# Mutating a minibinder against a DUF3299 domain-containing protein

The target is a DUF3299 domain-containing protein from Burkholderiales.

Target sequence: MPASASLLTRRRWFQCSTAALMGMNASWLHAASFEKLDWEALVPADWDPMQSFSNLQDLANLPDTDPRVAKLYEQMRKVWDEAPTVAALEGKNIRIPGYVVPLEGDRQGMSEFLLVPYFGACIHSPPPPANQIIHVTTSKPVRGFESMSAVWVSGRLGLNRKHSEMGVSGYLLQAEKVQAYKE

Starting binder: QKEEERLLMILQFYYFMLMRAAKKGDKKNAKKFAKFLERFIKKFPDKDNEFVKEVEKLVDKILKQ

In silico complex, binder last:
Amino acid sequence: MPASASLLTRRRWFQCSTAALMGMNASWLHAASFEKLDWEALVPADWDPMQSFSNLQDLANLPDTDPRVAKLYEQMRKVWDEAPTVAALEGKNIRIPGYVVPLEGDRQGMSEFLLVPYFGACIHSPPPPANQIIHVTTSKPVRGFESMSAVWVSGRLGLNRKHSEMGVSGYLLQAEKVQAYKE
Amino acid sequence: QKEEERLLMILQFYYFMLMRAAKKGDKKNAKKFAKFLERFIKKFPDKDNEFVKEVEKLVDKILKQ
Repeated sequence: MPASASLLTRRRWFQCSTAALMGMNASWLHAASFEKLDWEALVPADWDPMQSFSNLQDLANLPDTDPRVAKLYEQMRKVWDEAPTVAALEGKNIRIPGYVVPLEGDRQGMSEFLLVPYFGACIHSPPPPANQIIHVTTSKPVRGFESMSAVWVSGRLGLNRKHSEMGVSGYLLQAEKVQAYKE
Repeated sequence: QKEEERLLMILQFYYFMLMRAAKKGDKKNAKKFAKFLERFIKKFPDKDNEFVKEVEKLVDKILKQ
């Protein structure tokens, strides 16, 4: 029962009703919205991995058989696996596109996978930095996607560093929706 | 095998740096990283690796600017 709103809406009922139907309906739909993020948003703006390597240019010119290349790889792996995340993203509802790297599934489909920003990451190259790998979980297995499928994933993002055989992820995305990427 | 992985790691590190420089509009550093990658890719005579193909595409784009 709209008790005594007459003091506030008496003069503007028609205008308020029109605005509520046209504009306020959009605001009532916000609970299902997911903010589109790009992969750069997952990287702290002040993070500079080059600062971890004072002589990287010199070492990168060495032959692949040089023992210093092996040491460089180990140092780069460590910097990548320890890559910092953006704390402000914790708990945000996001939508982000990427490529699938399967981790777990059954006959009903895939229930855990990594999401990566470019084709071939983790598969044809070493794992990217941890802030460029999202560990995705689904409450129900999803079907129709395979390794390197391009997808949109929508869900709740959190900070969670997890080691897997395919790489170290810095984020967890509890997916509500996984859909094929269409241009 | 392990040697190839190490070289791919160096390639990926510079690829990441190139992408960031390009997205930030840092053309000087983007060209610097792209020129390094252009030379470094010559160590990979096998062009069938999908990641090496991705790196070549980005390098070509940046150096044409």

All structures and binding effects described here are inferred by computation, not observed in experiments.

## 1. M19->R

M19->R is predicted to be beneficial. The methionine, on the binder's first helix, has no stable partner, whereas arginine lies against target Y118. Its long chain can rest on an aromatic ring while the charged tip stays solvated, which may explain the gain. This becomes the best design so far.

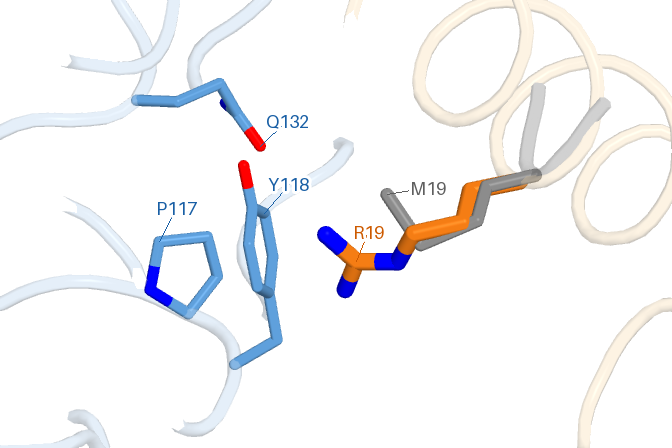
M19->R near target P117, Y118 and Q132, with the old side chain in gray, the new one in orange and target residues in blue. Here and below, any dashes link polar atoms that lie close in one sampled model; the text counts only contacts that most of the models share.

## 2. L7->E

L7->E is predicted to be neutral and is not kept. The first-helix leucine sits against target D64, while glutamate only grazes target Y73. Leucine is an indifferent partner for aspartate, so there is probably little to lose.

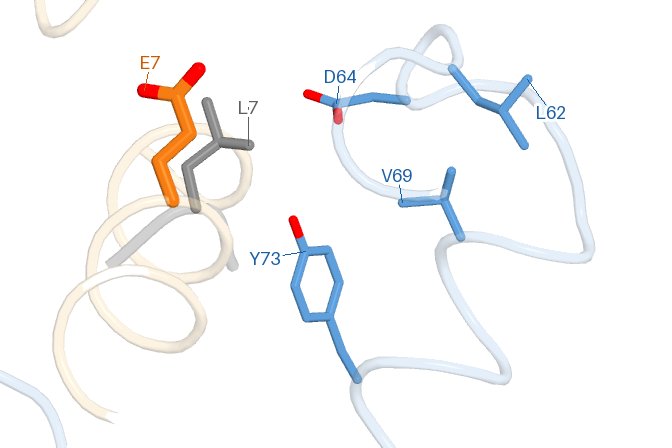
L7->E with target L62, D64, V69 and Y73.

## 3. L8->H

With L8->H, the design is expected to be a weaker binder, so leucine stays. Both side chains touch target P126 from the first helix, and the contacts alone don't explain the loss. The nonpolar proline ring may simply prefer leucine to a polar imidazole.

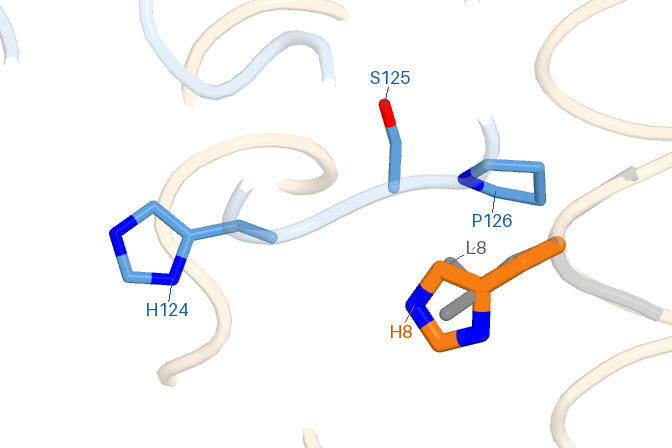
L8->H beside target H124, S125 and P126.

## 4. E5->L + F16->K + R19->Y + F51->Y

These mutations bring a large predicted loss and are dropped. The complex can no longer be modelled reliably, so only the old contacts are known. Binder E5 hydrogen-bonds to target Y73, while binder R19 and third-helix F51 both touch target Y118. Binder F16 nestles among target V43, W47, P49, W80, P129 and Q132. Putting lysine in that mostly nonpolar site is a plausible cause, but no mutation is isolated.

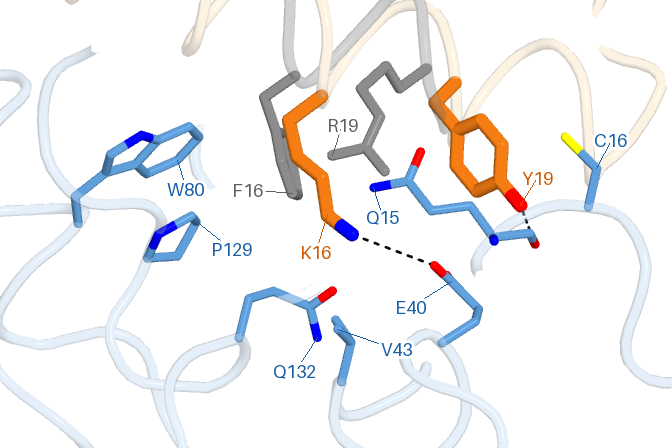
F16->K and R19->Y, with target residues including E40, V43, W80, P129 and Q132.

## 5. E5->F + R6->H + F13->R + F51->I

This variant is predicted to be strongly deleterious and is discarded. Binder F13 spans target P49, M50, F53, L56, M76 and W80; arginine retains only M76 and W80, with a hydrogen bond to the M76 backbone. A charge in so oily a site is probably costly, though the other mutations may contribute. Binder F5 cannot hydrogen-bond to target Y73, binder H6 shifts from target A70 and Y73 toward D64, and binder I51 loses target H124.

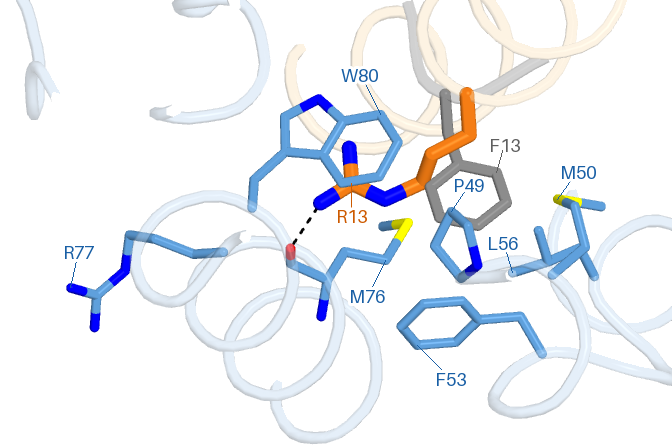
F13->R among target P49, M50, F53, L56, M76, R77 and W80.

## 6. F51->K

F51->K gives a predicted loss, so the phenylalanine remains. Its ring lies against target Y118, H124 and S125, whereas lysine hardly reaches Y118. Binder Q12 also loses its hydrogen bonds to target W80 and the P127 backbone. The ring may therefore help seat the binder as well as cover this patch.

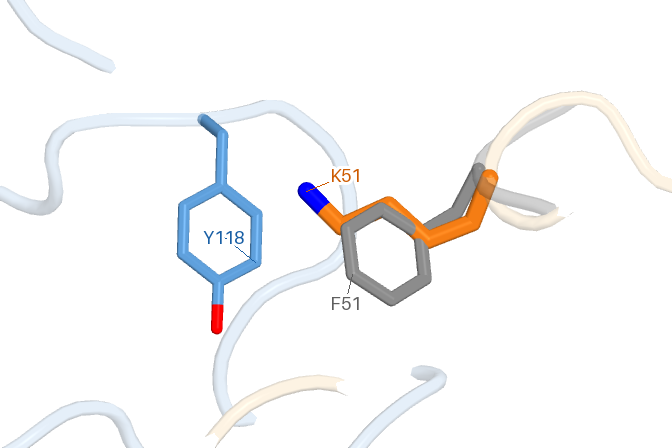
F51->K near target Y118, with the old binder overlaid on the new pose.

## 7. R6->F + F13->V

The pair R6->F + F13->V is expected to make a stronger binder. Binder R6 touches target V69, A70 and Y73, while phenylalanine settles among target L59, L62, V69, L72, Y73 and M76, a good chemical match for its ring. Binder V13 covers less than F13 did but stays nonpolar, keeping target F53, L56 and W80. The gain may come from position 6, though neither mutation is tested alone. Both enter the best design so far.

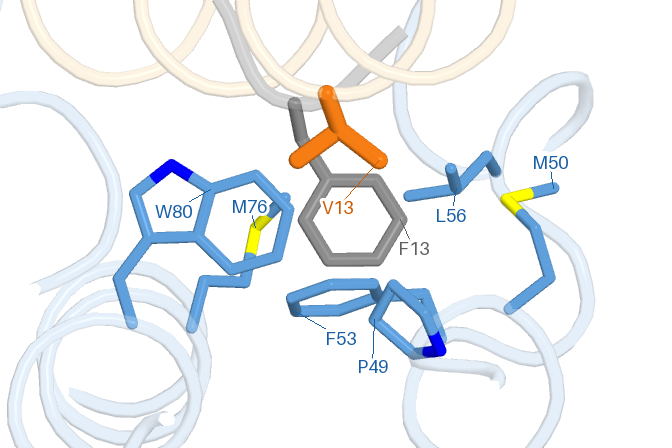
F13->V with target P49, M50, F53, L56, M76 and W80.

## 8. K2->F + Q12->N + R20->M + E50->P

Together these yield a predicted gain, and all are carried forward. Binder K2 has no lasting contact, whereas phenylalanine covers target D64, V69, A70 and Y73. The shorter binder N12 keeps hydrogen bonds to target W80 and the backbone of P126 and P127, giving up those to Y118 and S125.

Binder M20 lies against target E40 and V43, without arginine's salt bridge to E40 or its backbone hydrogen bonds. Binder P50 still touches target F119 and H124, and proline may suit the start of the third helix. The credit cannot be divided among them.

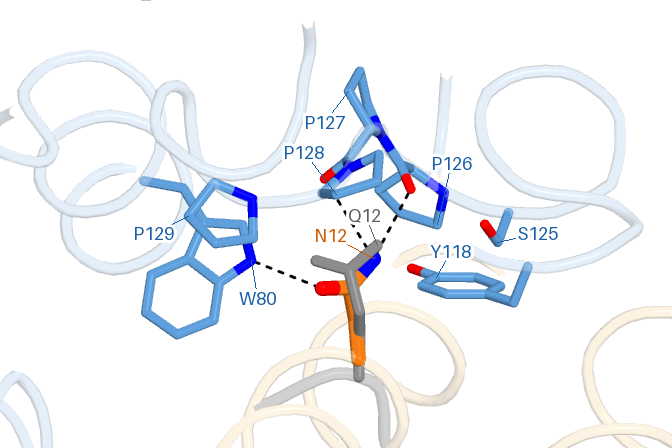
Q12->N with target W80, Y118 and the stretch from S125 to P129.

## 9. E5->F + F16->W + R19->I + E54->Q

A much weaker binder is expected from this set, which is not adopted. In the best design so far, binder R19 forms a salt bridge with target E40, hydrogen-bonds to Q132 and touches P117. Isoleucine merely brushes E40. Binder W16 keeps most of phenylalanine's neighbors but loses target Q132, and binder F5 forfeits the hydrogen bond to target Y73. Binder Q54 adds one to the backbone of target F119. Lost polar pairing and a bulkier ring at 16 are both possible causes.

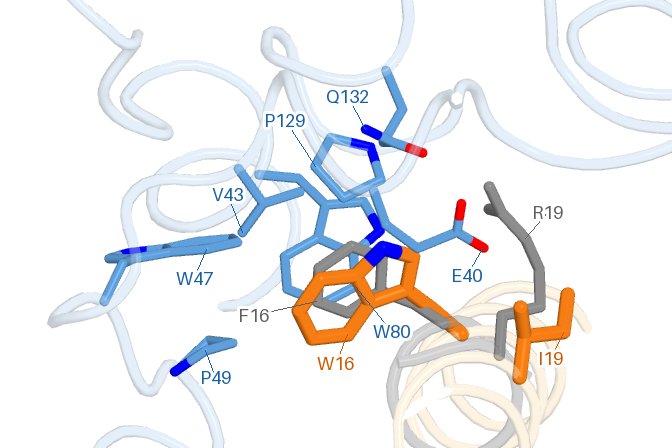
F16->W and R19->I with target E40, V43, W47, P49, W80, P129 and Q132.

## 10. E3->D

No real change is predicted for E3->D, and glutamate stays. Binder E3 sits close to the like charge of target D64, from which the shorter aspartate mostly withdraws. Any relief from repulsion seems small, or is offset by the lost contact.

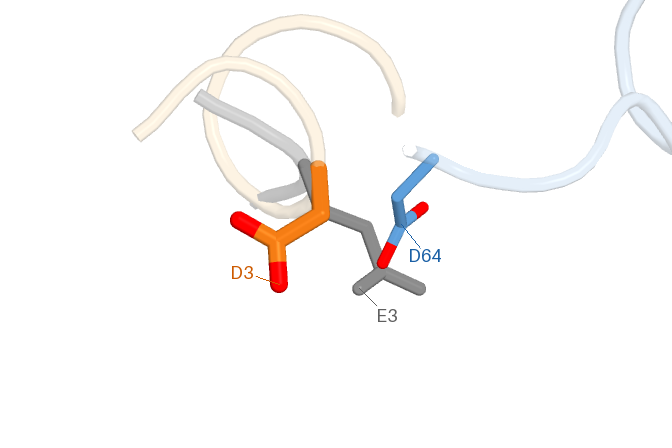
E3->D beside target D64.

## 11. Y15->R

Y15->R is predicted to be deleterious and is set aside. Either side chain rests on target Y118, but with the mutation, binder R19 loses target P117 and its hydrogen bond to Q132. A second arginine one helical turn away may repel R19 out of position.

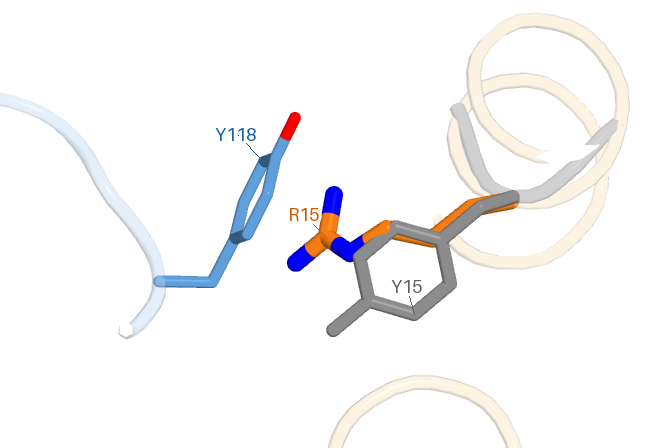
Y15->R next to target Y118.

## 12. F2->Y + E3->L + F6->L + Y15->W

Here the predicted loss is large, and nothing is carried forward. Binder Y2 retains only target A70 from phenylalanine's patch, and the smaller binder L6 no longer reaches target A60 or M76. Binder L3 and W15 keep their respective target partners, D64 and Y118. Thinner coverage around target V69 and M76 could be responsible, but the effects are not separated.

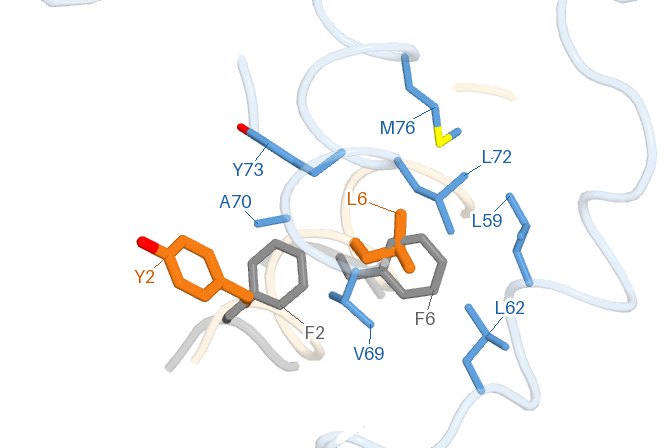
F6->L and F2->Y with target L59, L62, V69, A70, L72, Y73 and M76.

## 13. F40->Y

F40->Y is predicted to be neutral, leaving the best design so far unchanged. On the binder's second helix, phenylalanine only skims target A60. Tyrosine makes fuller contact and hydrogen-bonds to its backbone. That bond may do little more than replace one to water.

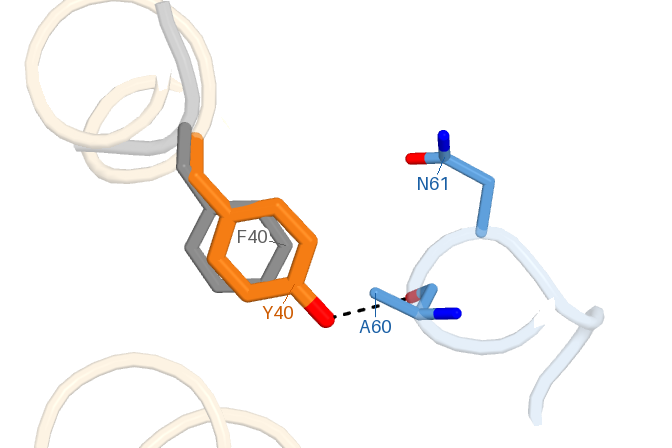
F40->Y near target A60 and N61.

## 14. Y15->L

With Y15->L, predicted binding is about the same, so tyrosine is retained. Leucine also lies against target Y118. Given the result with arginine, this position seems to need no aromatic ring, but to do better without a positive charge.

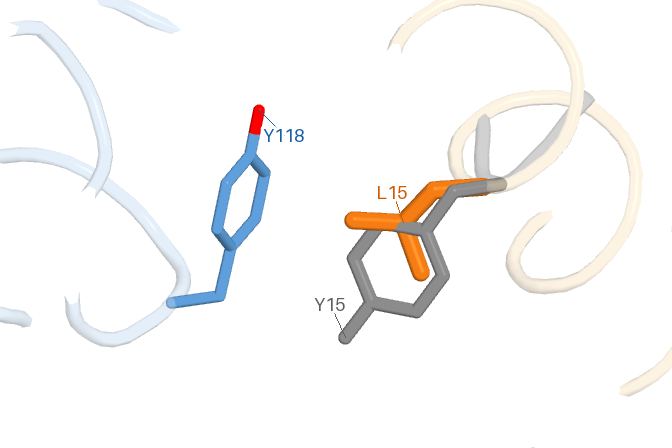
Y15->L next to target Y118.

## 15. R19->D

R19->D produces a predicted loss and is not kept. Aspartate finds no steady partner, losing the salt bridge to target E40, the hydrogen bond to Q132 and the contact with P117. It is short and carries the same charge as E40. Along with M19->R, this suggests that the site rewards reach and positive charge.

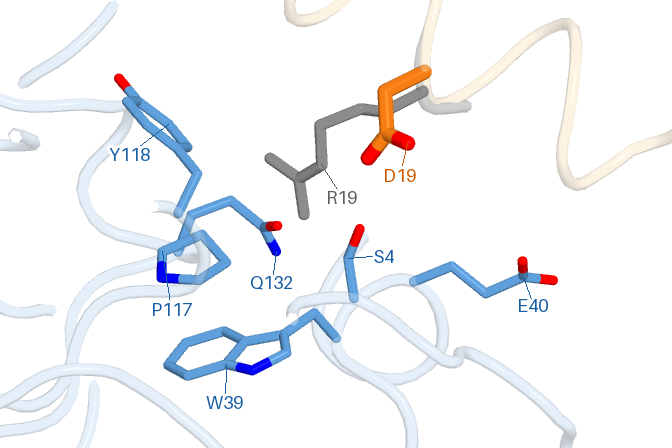
R19->D with target residues including W39, E40, P117, Y118 and Q132.

## 16. F36->I

The predicted effect of F36->I is neutral, and phenylalanine stays. Both side chains touch target Q57 from the binder's second helix, and binder R39 picks up a hydrogen bond to Q57 in the variant. The ring appears dispensable against this polar neighbor.

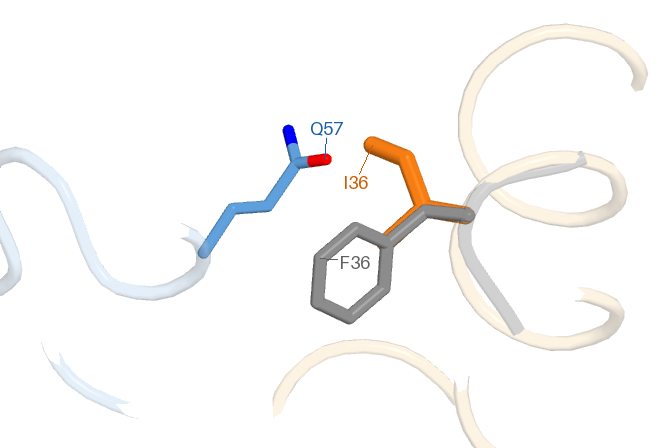
F36->I beside target Q57.

## 17. K23->R

K23->R is expected to bind about as well as the best design so far, which stands. The first-helix lysine touches target D38 and E40 and forms a salt bridge with D38. Arginine pairs with both, but binder R19 already engages E40, so the extra bridge may add little.

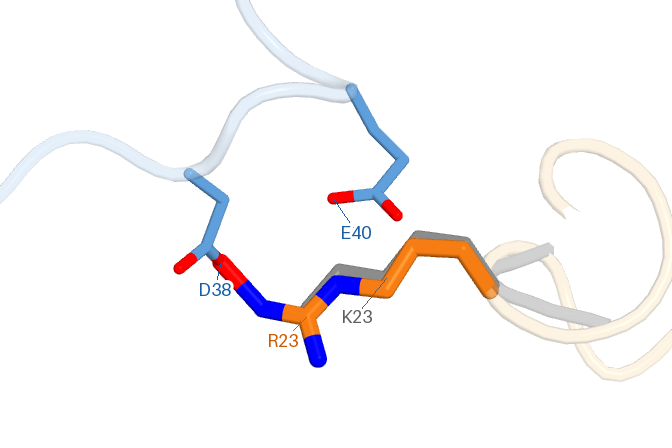
K23->R with target D38 and E40.

## 18. F2->P + N12->S + Y14->N + F36->I

This combination is predicted to be neutral and is not adopted. Binder P2 leaves the patch around target V69, and binder S12 loses the hydrogen bonds to target W80, P126 and P127. Binder N14 gives up target M50 and a hydrogen bond to Q57, only grazing L56, while binder I36 keeps target Q57.

Elsewhere, binder F6, V13 and F40 gain contact with target L59, L56 and A60, respectively. That may compensate, but the contacts don't fully explain why so much can be lost without a predicted penalty.

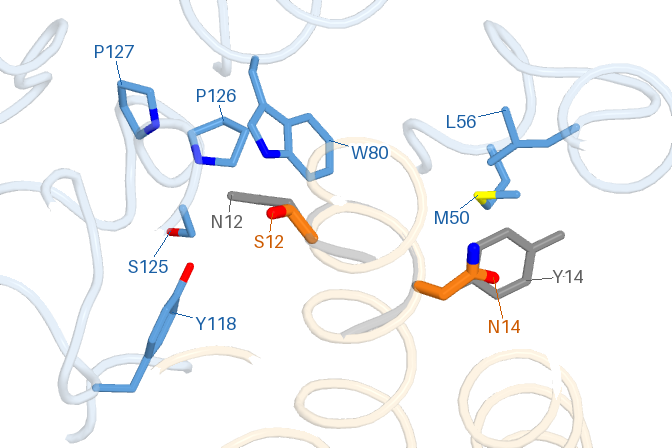
N12->S and Y14->N with target M50, L56, W80, Y118, S125, P126 and P127.

## What this target wants from a binder

The best design overall is variant 8, which carries K2->F + R6->F + Q12->N + F13->V + M19->R + R20->M + E50->P. It is expected to be a much stronger binder than the starting design, and its interface is modelled with confidence.

Final binder: QFEEEFLLMILNVYYFMLRMAAKKGDKKNAKKFAKFLERFIKKFPDKDNPFVKEVEKLVDKILKQ

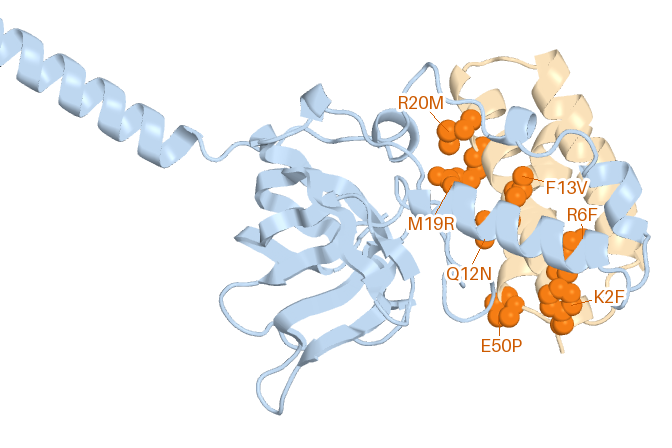
The final complex, with the target in pale blue, the binder in pale orange and the side chains that differ from the start as orange spheres.

The predictions favor a first helix with a nonpolar face. Binder F6, M9, I10, V13 and F16 cover the target surface formed by residues such as P49, F53, L72, Y73, M76 and W80. The support for phenylalanine at 6 and 16 and valine at 13 comes from combined mutations, and M9 and I10 are never varied.

Single mutations give clearer predicted preferences: leucine at binder position 8 against target P126, tyrosine or leucine at 15 against target Y118, and phenylalanine at 51 against target Y118, H124 and S125. Positive charge fits near target D38 and E40, with arginine at binder position 19 and either lysine or arginine at 23.

The predictions disfavor histidine at binder position 8, arginine at 15, aspartate at 19 and lysine at 51. Charges at 13 and 16 also look risky, although they appear only alongside other mutations. Binder positions 3, 7, 36 and 40 tolerate the single substitutions tried, and the contacts at 2, 12 and 14 appear replaceable in at least one combination. An extra hydrogen bond or salt bridge does not by itself ensure a predicted gain.